Student: The target is RNA 2',3'-cyclic phosphodiesterase from Bacillaceae, possibly one domain of it.
Target sequence: MAQHPHYFIGLTVSEEARRDLHTMEQRYSQTLLFKKWVHPQDYHLTLAFLGGSSDSQIEKVKQEVREYVKDVPPFSLALKGVGTFGKKEEPRIFWAGVTDPKELHILQRQVVHACETLGFTFDNKPFRPHITLSRKWKGKGSYQKNVEELQVEKDLTSSSWKVTNCVLFRTHLDRTPKYEIMATFPFGNVEEE
Starting nanobody sequence: QVQLVESGGGSVQAGGSLRLSCAASGSSDYIFYMGWYRQAPGKQRELVAAIYFFGNIQYADFVKGRFTISRDNAKNTVYLQMNSLKPEDTAVYYCKADEGEDDDPDEDDEYWGQGTQVTVSS

Predicted complex (target, then binder):
């Protein structure tokens, strides 16, 4: 089917946020029983999923995304709460949230627009920022019951960090950590540094 | 468990239009991938169009702008608007949903509809 590598554009997290997320995973992985927990080096916030793409498409993506994001002002994010996607009793995705500055949505729109100029197509689904922590609930009871007993939201606190770039990730199914940074796209005057 | 109900198939003359609908039912608000496949007699099932959780859309080369996939996010329903239909578009059209992400594939996360016949006469 797809002979091309898979790519997405996203944000890395700060080292402090990475430690906080990893500490939470270590604390709760024996109680919040998910099939798979994300490797700490793979934590990210997806802006645009590109799927399988050729080398020539990716070189154009690098050029256009760099141009479209160069004037985005840097902004702050912090970890904020947790949530799930899927059934409330048996979720498919457990994630950490982030603060929701308008600049994050502007950035996401600029990235999508850059990709659209190159023939990628996106629907109008609302952007839902999140950092995936684990996948596929496998616990014997309800997720909701287990999470209420742990008060997980109180344990997820981080200082804010400044977002000054976004990155192009390549996915490698045959290794862990699985995401490789292929390019970094600085905002504003950061590239000049 | 996800169940898929297709509708909107039928017969039209060449140059006509049809709109296919696929509603996903079940208690999940997360589906990584929904899309349309088709299978003509004696041929392999092939992708027509798909939408991913993150919003990107994929079309097969033979679509060439004639078909448009869309989604109603509130209803977990996808549509395929098929315009400028040709006799070679005649096939059974199948809806597919996949709860498995592309970096953790699992065939047990795939769901298929029963198919809806599309017939385009010359």
């Amino acid at each position: 089917m797809a002979q091309h590598p898979h790519y997405f554009i996203g944000l890395t997290v700060s080292e402090e946020a990475r430690r906080d997320l990893h500490t939470m995973e270590q604390r709760y992985s024996q109680t919040l029983l998910f099939k798979k927990w994300v490797h700490p080096q793979d934590y990210h916030l997806t802006l645009a999923f590109l799927g399988g793409s050729s080398d020539s498409q990716i070189e154009k993506v690098k050029q256009e995304v760099r141009e479209y994001v160069k004037d985005v002002p840097p902004f702050s994010l912090a970890l904020k709460g947790v949530g799930t996607f899927g059934k409330k009793e048996e979720p498919r995705i457990f994630w950490a949230g982030v603060t929701d500055p308008k600049e994050l949505h502007i950035l996401q729109r600029q990235v999508v627009h850059a990709c659209e100029t190159l023939g990628f197509t996106f629907d109008n689904k609302p952007f839902r920022p999140h950092i995936t922590l684990s996948r596929k609930w496998k616990g014997k009871g309800s997720y909701q019951k287990n999470v209420e007993e742990l008060q997980v939201e109180k344990d997820l606190t981080s200082s804010s960090w400044k977002v000054t770039n976004c990155v192009l990730f390549r996915t490698h199914l045959d290794r862990t950590p699985k995401y490789e940074i292929m390019a970094t796209f600085p905002f504003g005057n950061v590239e000049e540094e | 468990q996800v169940q898929l109900v297709e509708s909107g198939g039928g017969s039209v003359q060449a140059g006509g239009s049809l709109r296919l609908s696929c509603a996903a039912s079940g208690s999940s608000d997360y589906i990584f991938y929904m899309g349309w496949y088709r299978q003509a007699p004696g041929k392999q099932r092939e992708l027509v169009a798909a939408i991913y959780f993150f919003g990107n859309i994929q079309y097969a080369d033979f679509v060439k702008g004639r078909f448009t996939i869309s989604r109603d996010n509130a209803k977990n329903t996808v549509y395929l608007q098929m315009n400028s239909l040709k006799p070679e578009d005649t096939a059974v059209y199948y809806c597919k949903a996949d709860e498995g992400e592309d970096d953790d594939p699992d065939e047990d996360d795939e769901y298929w509809g029963q198919g809806t016949q599309v017939t385009v006469s010359s």
All the structures and binding outcomes we discuss are computed predictions, not measurements.

Student: The first design makes three edits to the starting nanobody: Ser27→Arg and Asp29→Asn in CDR1, and Asp103→Tyr in CDR3. How does it fare?

Tutor: It is predicted to weaken binding, so the starting nanobody stays the baseline. There, the binder's Ser27 only grazes the target's Lys87, while the Asp29 side chain hydrogen-bonds to the backbone of target Gly86. Asp103 does more: a salt bridge with target Arg135, a hydrogen bond to Tyr179, and a backbone hydrogen bond to Lys178. The variant can't be placed reliably on the target, so its new contacts are unknown. A likely factor is charge, since two acids are lost and an arginine arrives near a lysine.

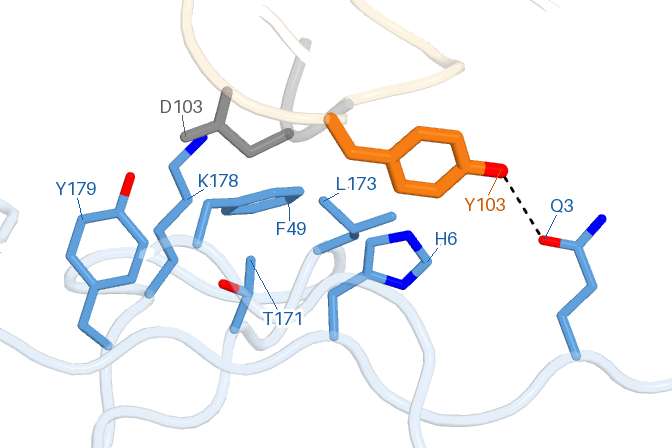
Asp103→Tyr in the binder, with the old side chain gray, the new one orange, and target residues including Phe49, Lys178 and Tyr179 blue. These views use one predicted model apiece and draw its polar contacts as dashes; the discussion ignores those that don't recur across predictions.

Student: Next, two CDR2 edits on the same baseline: Phe53→Tyr and Gly55→Val. What do they do?

Tutor: Predicted affinity decreases sharply, and the baseline stands. Phe53 of the binder rests on target Phe85 and Lys125 and makes a backbone hydrogen bond to Lys125. Gly55 pairs backbone to backbone with target Asp123. No trustworthy pose exists for the variant, so we can't see which of these contacts survive. Tyrosine's added hydroxyl may suit the greasy contact with Phe85 less well, but the two edits aren't separated.

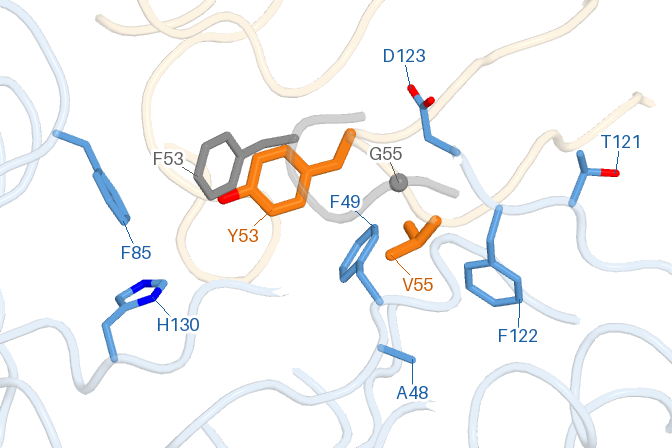
Phe53→Tyr and Gly55→Val in the binder, near target Phe85, Phe122 and Asp123.

Student: What about four at once: Tyr30→Gly in CDR1, Phe53→Gly and Asn56→Pro in CDR2, and Asp104→Thr in CDR3?

Tutor: This design is predicted to be strongly deleterious, and the baseline is unchanged. In that baseline, Tyr30 packs against target Phe85, Arg92 and Ile93, Phe53 covers Phe85 and Lys125, and Asn56 sits on Phe49 and Phe122. Asp104 is only marginally in touch with Lys36 and Leu173. The variant's own pose is unreliable. Glycine has no side chain to pack with, so losing two aromatic rings probably hurts, though the share of each edit is unknown.

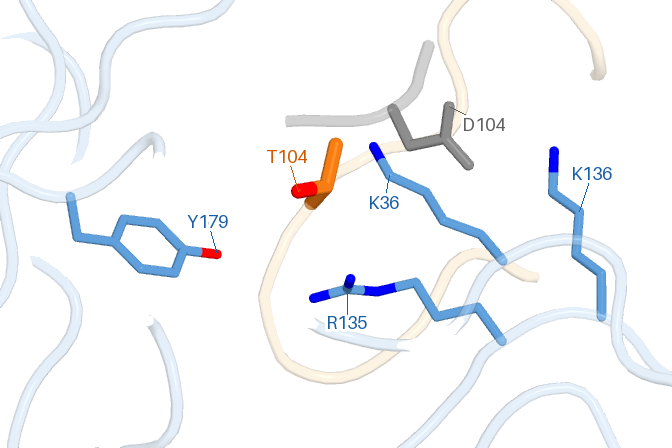
Asp104→Thr, with the variant laid onto the earlier design's pose, near target Lys36, Arg135 and Tyr179.

Student: Suppose Tyr30→Gly is tried again, now with Ile31→Leu in CDR1 and Glu107→Pro in CDR3.

Tutor: Predicted affinity increases, and all three edits carry forward into a new baseline. Gly30 loses the tyrosine's contacts, but Leu31 now packs on target Phe85 and Lys125, where Ile31 had no steady contact. Residue 107 touches nothing on the target before or after. Elsewhere, binder Phe53 gains target Ile93, while Asp106 gives up its salt bridge with Lys136. Leucine's greasy side chain may partly replace the lost ring beside Phe85. Tyr30→Gly, then, isn't ruinous in every setting.

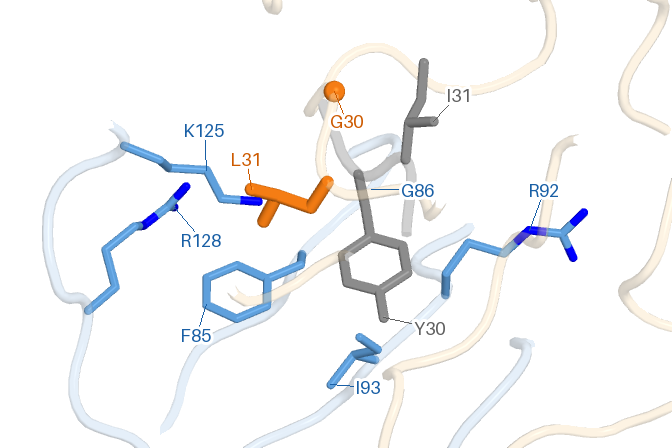
Tyr30→Gly and Ile31→Leu in the binder, near target Phe85, Arg92 and Lys125.

Student: On that new baseline, consider Gly55→Tyr in CDR2 with Glu101→His and Asp102→Met in CDR3.

Tutor: A large predicted loss follows, so the edits are dropped. The binder's Glu101 had a salt bridge with target Arg135, hydrogen bonds to His130 and Thr132, and packing on Ile93. Asp102 lay against Phe49, and Gly55 held its backbone pairing with Asp123. The modelled pose of the variant isn't dependable. Replacing Glu101 removes the acid facing Arg135, which is a plausible part of the cost.

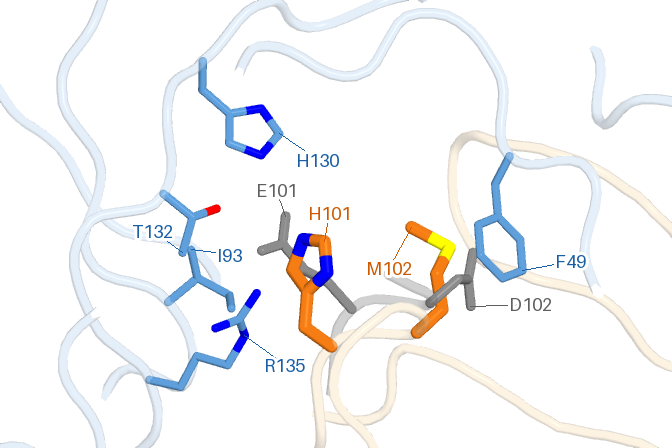
Glu101→His and Asp102→Met in the binder, near target Phe49, His130 and Arg135.

Student: Now Ser28→Gly in CDR1, with Asp102→Phe, Pro105→Ser and Asp108→Tyr in CDR3?

Tutor: The set is predicted to be deleterious, and the baseline holds. Phe102 does gain packing on target His6 while keeping Phe49. Against that, Tyr108 finds no steady partner where Asp108 had a salt bridge with Lys35, and Ser105 mostly loses proline's packing on Leu173. Residue 28 stays at the margin, near Gly86. The whole pose shifts, and Leu31 loses Phe85. The missing charge pair with Lys35 may outweigh the extra aromatic contact.

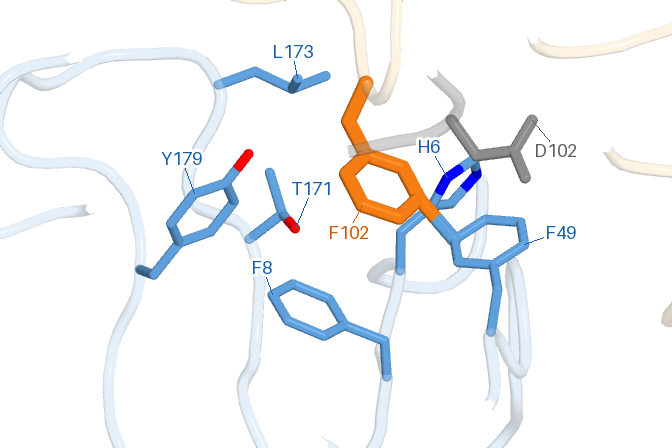
Asp102→Phe, with the old binder laid onto the new pose, near target His6, Phe49 and Leu173.

Student: The next design has Asp29→Lys in CDR1, Phe54→Tyr in CDR2 and Asp109→Glu in CDR3. What is the verdict?

Tutor: It is predicted to weaken binding severely, so nothing carries forward. In the baseline, the Asp29 side chain hydrogen-bonds to the backbone of target Gly86, Phe54 packs on Thr46, Phe49 and His130, and Asp109 forms a salt bridge with Lys136. The variant has no pose we can trust. Lysine at 29 reverses the charge in a neighborhood that includes target Lys87 and Arg128, a likely source of repulsion, but the other two edits may contribute.

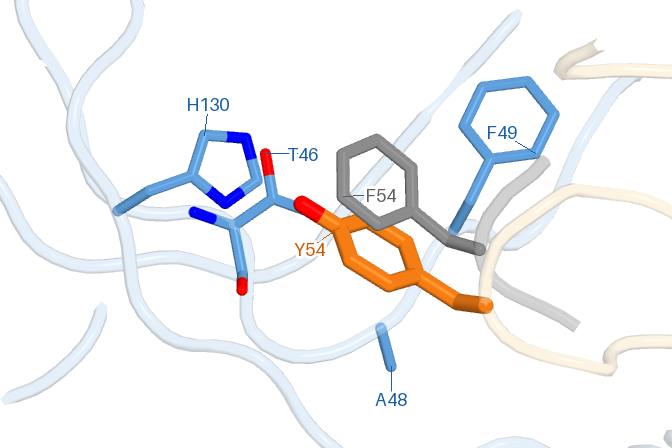
Phe54→Tyr, with the variant laid onto the earlier design's pose, near target Thr46, Phe49 and His130.

Student: And Phe53→Glu in CDR2 together with Glu99→Trp and Asp102→Ser in CDR3?

Tutor: Predicted affinity falls by a wide margin, leaving the baseline as it was. Binder Phe53 was packed on target Phe85 and Ile93, Glu99 was in a salt bridge with Arg92, and Asp102 rested on Phe49. The new arrangement is too uncertain to read. Two changes look unfavorable on simple grounds: a charged residue goes in beside greasy ones, and tryptophan can't supply the charge that met Arg92.

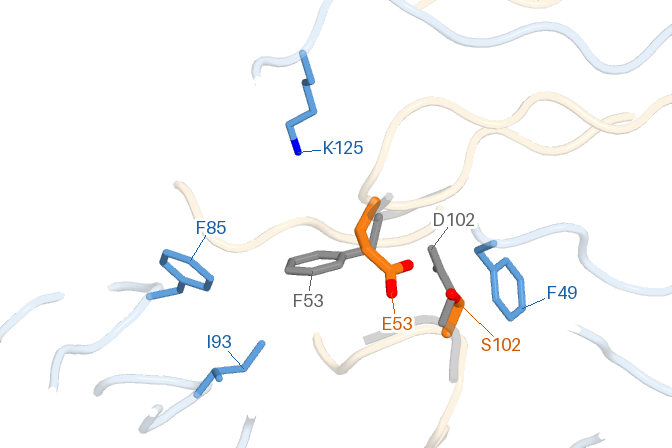
Phe53→Glu and Asp102→Ser in the binder, near target Phe49, Phe85 and Ile93.

Student: Try milder swaps: Phe54→Ile in CDR2, and Asp103→Glu and Asp109→Glu in CDR3.

Tutor: These are predicted to be deleterious too, and the baseline remains. Ile54 keeps target Thr46 and Phe49 but loses His130. Glu103 still reaches Phe8, Thr46 and Tyr179, yet the salt bridge Asp103 had with Arg135 is gone. Glu109 actually adds salt bridges with Lys35 and Lys138 to the one with Lys136, while the unedited Asp108 loses its own with Lys35. With gains and losses this mixed, the contacts don't really explain the result.

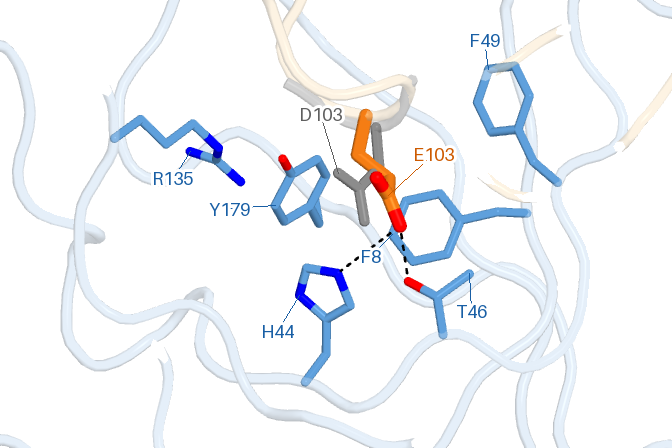
Asp103→Glu in the binder, near target His44, Arg135 and Tyr179.

Student: Then Ser28→Ile in CDR1 with three CDR2 edits: Phe54→Glu, Asn56→Gly and Gln58→Glu?

Tutor: The group is predicted to strengthen binding, and all four edits join the baseline. Glu54 keeps its contact with target Thr46 and Phe49, though not His130. The Glu58 side chain gains a hydrogen bond to the backbone of Gly52. Gly56 gives up most of asparagine's contacts, and Ile28 has no steady one. The pose also shifts, bringing binder Tyr52 onto His6. Added negative charge may suit this lysine- and arginine-rich target, but no single edit can be credited.

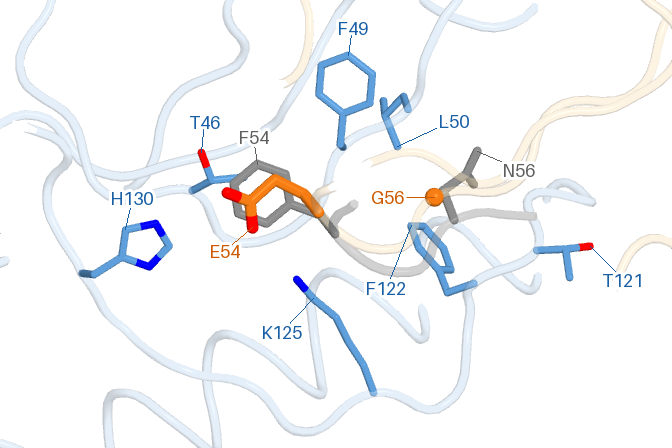
Phe54→Glu and Asn56→Gly in the binder, near target Phe49, Phe122 and His130.

Student: From there, Gly30→Ser in CDR1, Ile51→Tyr and Phe53→Leu in CDR2, and Glu101→Val in CDR3. Does that help or hurt?

Tutor: It hurts badly in the predictions, and the baseline stays put. Gly30 is only near target Arg92, but Ile51 packs on Asp123, Phe53 on Phe85 and Ile93, and Glu101 against Arg135. The variant's placement is unreliable. Valine carries no charge to offer Arg135, which probably matters, although four edits are tangled together here.

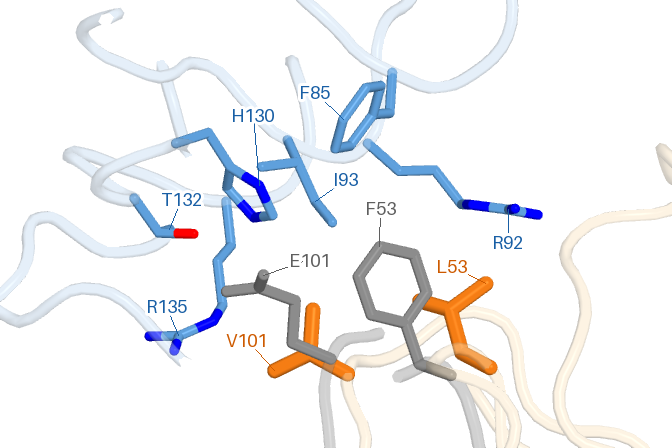
Glu101→Val and Phe53→Leu in the binder, near target Phe85, Ile93 and Arg135.

Student: What if three CDR3 acids change: Glu99→Arg, Asp103→Gly and Asp104→Ser?

Tutor: A steep predicted loss; the baseline is kept. Its Glu99 lies close to target Arg92, Asp103 hydrogen-bonds to and packs on His6, and Asp104 has a salt bridge with Lys36. Nothing firm can be said about the variant's contacts. The likely trouble is charge: three acids disappear, and an arginine lands near another arginine.

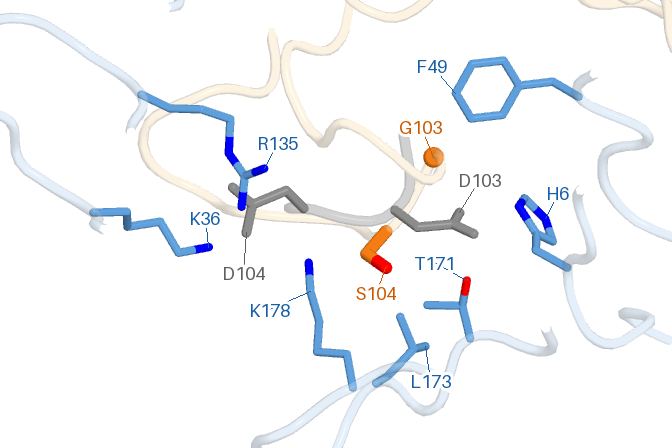
Asp103→Gly and Asp104→Ser in the binder, near target His6, Lys36 and Leu173.

Student: How about Asp29→Glu and Tyr33→Ser in CDR1, with Glu99→Asp in CDR3?

Tutor: This combination is predicted to be beneficial and becomes the baseline. Glu29 packs on target Phe85 as well as Gly86, and it gains a salt bridge with Arg128 plus a backbone hydrogen bond to Arg92. Asp99 now forms a salt bridge with Arg92, where Glu99 had come only close. Residue 33 has no steady target contact either way. Both acids keep their charge and find basic partners, which plausibly accounts for the gain.

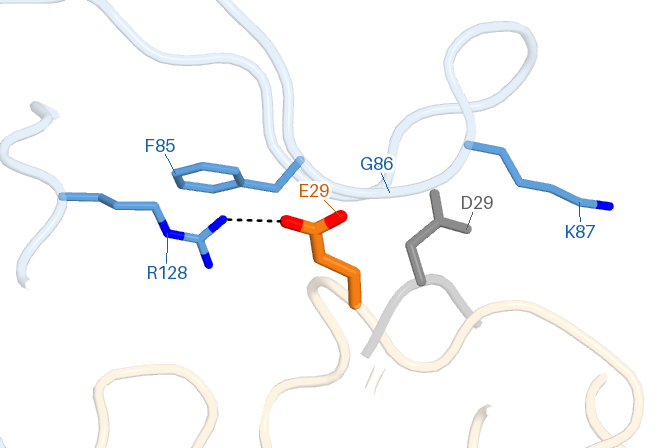
Asp29→Glu in the binder, near target Phe85, Gly86 and Arg128.

Student: Two more CDR3 edits: Asp98→Ser and Pro105→Asp.

Tutor: Together they bring a predicted gain, and both are carried forward. The contacts don't say why. Neither position steadily touches the target before or after, and the recorded changes are losses: binder Glu101 drops its salt bridge with target Lys36 and its packing on Arg135. An effect on the loop's own shape is possible, but nothing here shows it.

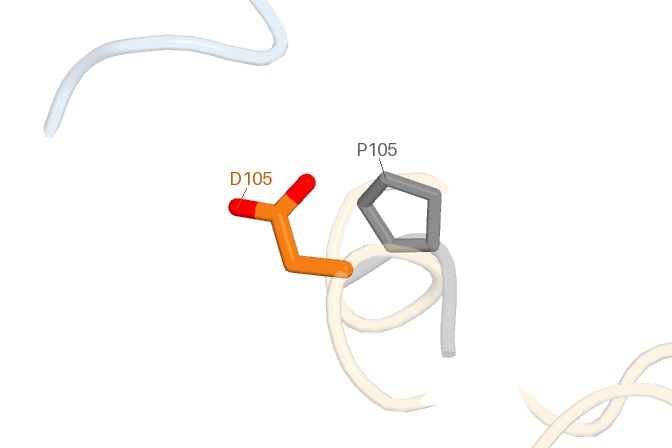
Pro105→Asp in the binder, with no target residue close enough to be drawn.

Student: Next, Gly55→Asn in CDR2 and Asp102→Asn in CDR3?

Tutor: Essentially neutral, by prediction, so the baseline isn't replaced. Asn55 keeps the backbone pairing with target Asp123, and its side chain adds hydrogen bonds to the backbones of Leu47 and Phe49. Asn102, however, loses Asp102's salt bridges with Lys36 and Lys178 and packs on Leu173 instead. New polar contacts may be offsetting lost charge pairs.

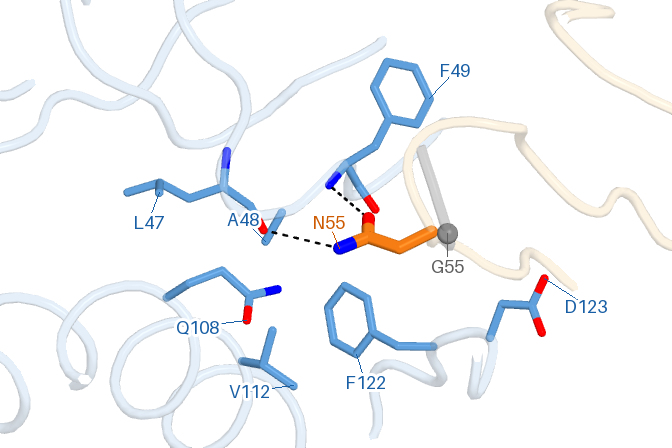
Gly55→Asn in the binder, near target Leu47, Phe49 and Asp123.

Student: And Phe53→Leu in CDR2 with Glu101→Leu and Tyr111→Arg in CDR3?

Tutor: Predicted affinity drops heavily, and the baseline is retained. Leu53 keeps the backbone hydrogen bond to target Lys125 but loses phenylalanine's packing on Phe85 and Ile93. Leu101 packs on His6 and Phe49, without Glu101's hydrogen bonds to His6 and Thr171. Residue 111 is peripheral, near Lys136 at most. Leucine is smaller than phenylalanine and can't replace glutamate's polar contacts, so both changes could contribute.

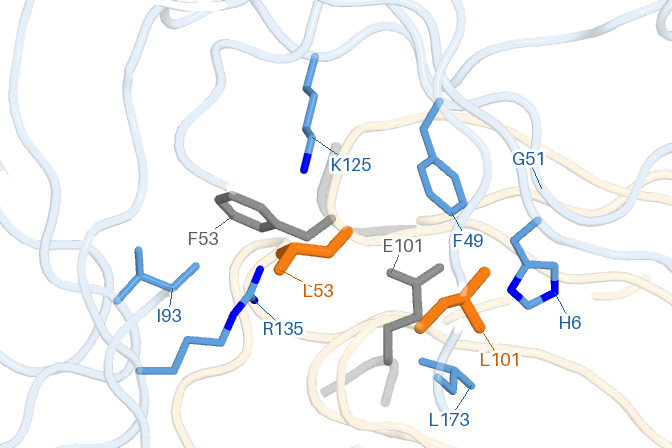
Glu101→Leu and Phe53→Leu in the binder, near target His6, Phe49 and Ile93.

Student: Which design ends up on top?

Tutor: The one that took in Asp98→Ser and Pro105→Asp, on top of the earlier accepted edits. It is predicted to bind far better than the starting nanobody.
Final nanobody sequence: QVQLVESGGGSVQAGGSLRLSCAASGSIEGLFSMGWYRQAPGKQRELVAAIYFEGGIEYADFVKGRFTISRDNAKNTVYLQMNSLKPEDTAVYYCKASDGEDDDDDPDDEYWGQGTQVTVSS

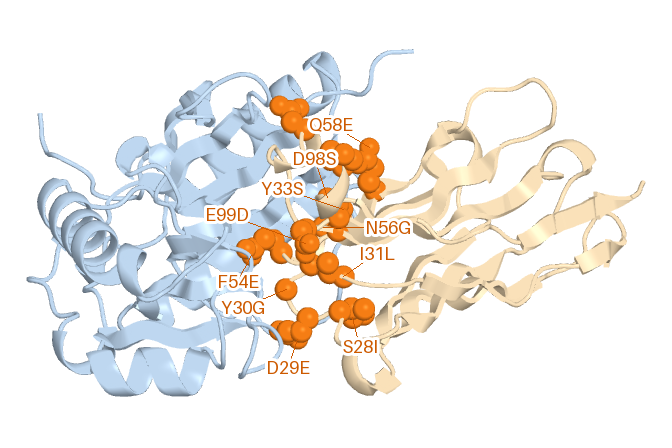
The whole final complex, with the target pale blue, the binder pale orange, and side chains that differ from the start shown as orange spheres.

Student: So what does this target want from a binder?

Tutor: Above all, the predictions favor acids in CDR3 facing the target's basic patch. In the final model, binder Asp99 meets Arg92 and Lys136, Asp102 meets Lys36 and Lys178, Asp103 meets Lys36, and Asp106 and Asp109 meet Lys35. Every design that put a neutral or basic residue at 99, 101 or 103 was predicted to lose, though always alongside other edits. Asn102 came out neutral in company with Asn55. Keeping the charge isn't always enough, as the design with Glu103 and Glu109 shows.

In CDR1, position 29 favors an acid, with glutamate reaching Arg128; the sets with asparagine or lysine there lost. In CDR2, position 53 favors phenylalanine against Phe85 and Ile93, since tyrosine, glycine, glutamate and leucine all appeared in losing sets. Position 54 accepts glutamate near Thr46 and His130. Gly55 is best left small or perhaps made asparagine, keeping its backbone pairing with Asp123.

What to avoid, then, is positive charge facing the basic patch, loss of the CDR3 acids, and trimming Phe53. Most edits were tested in groups, so these are leanings to test one at a time, not settled rules.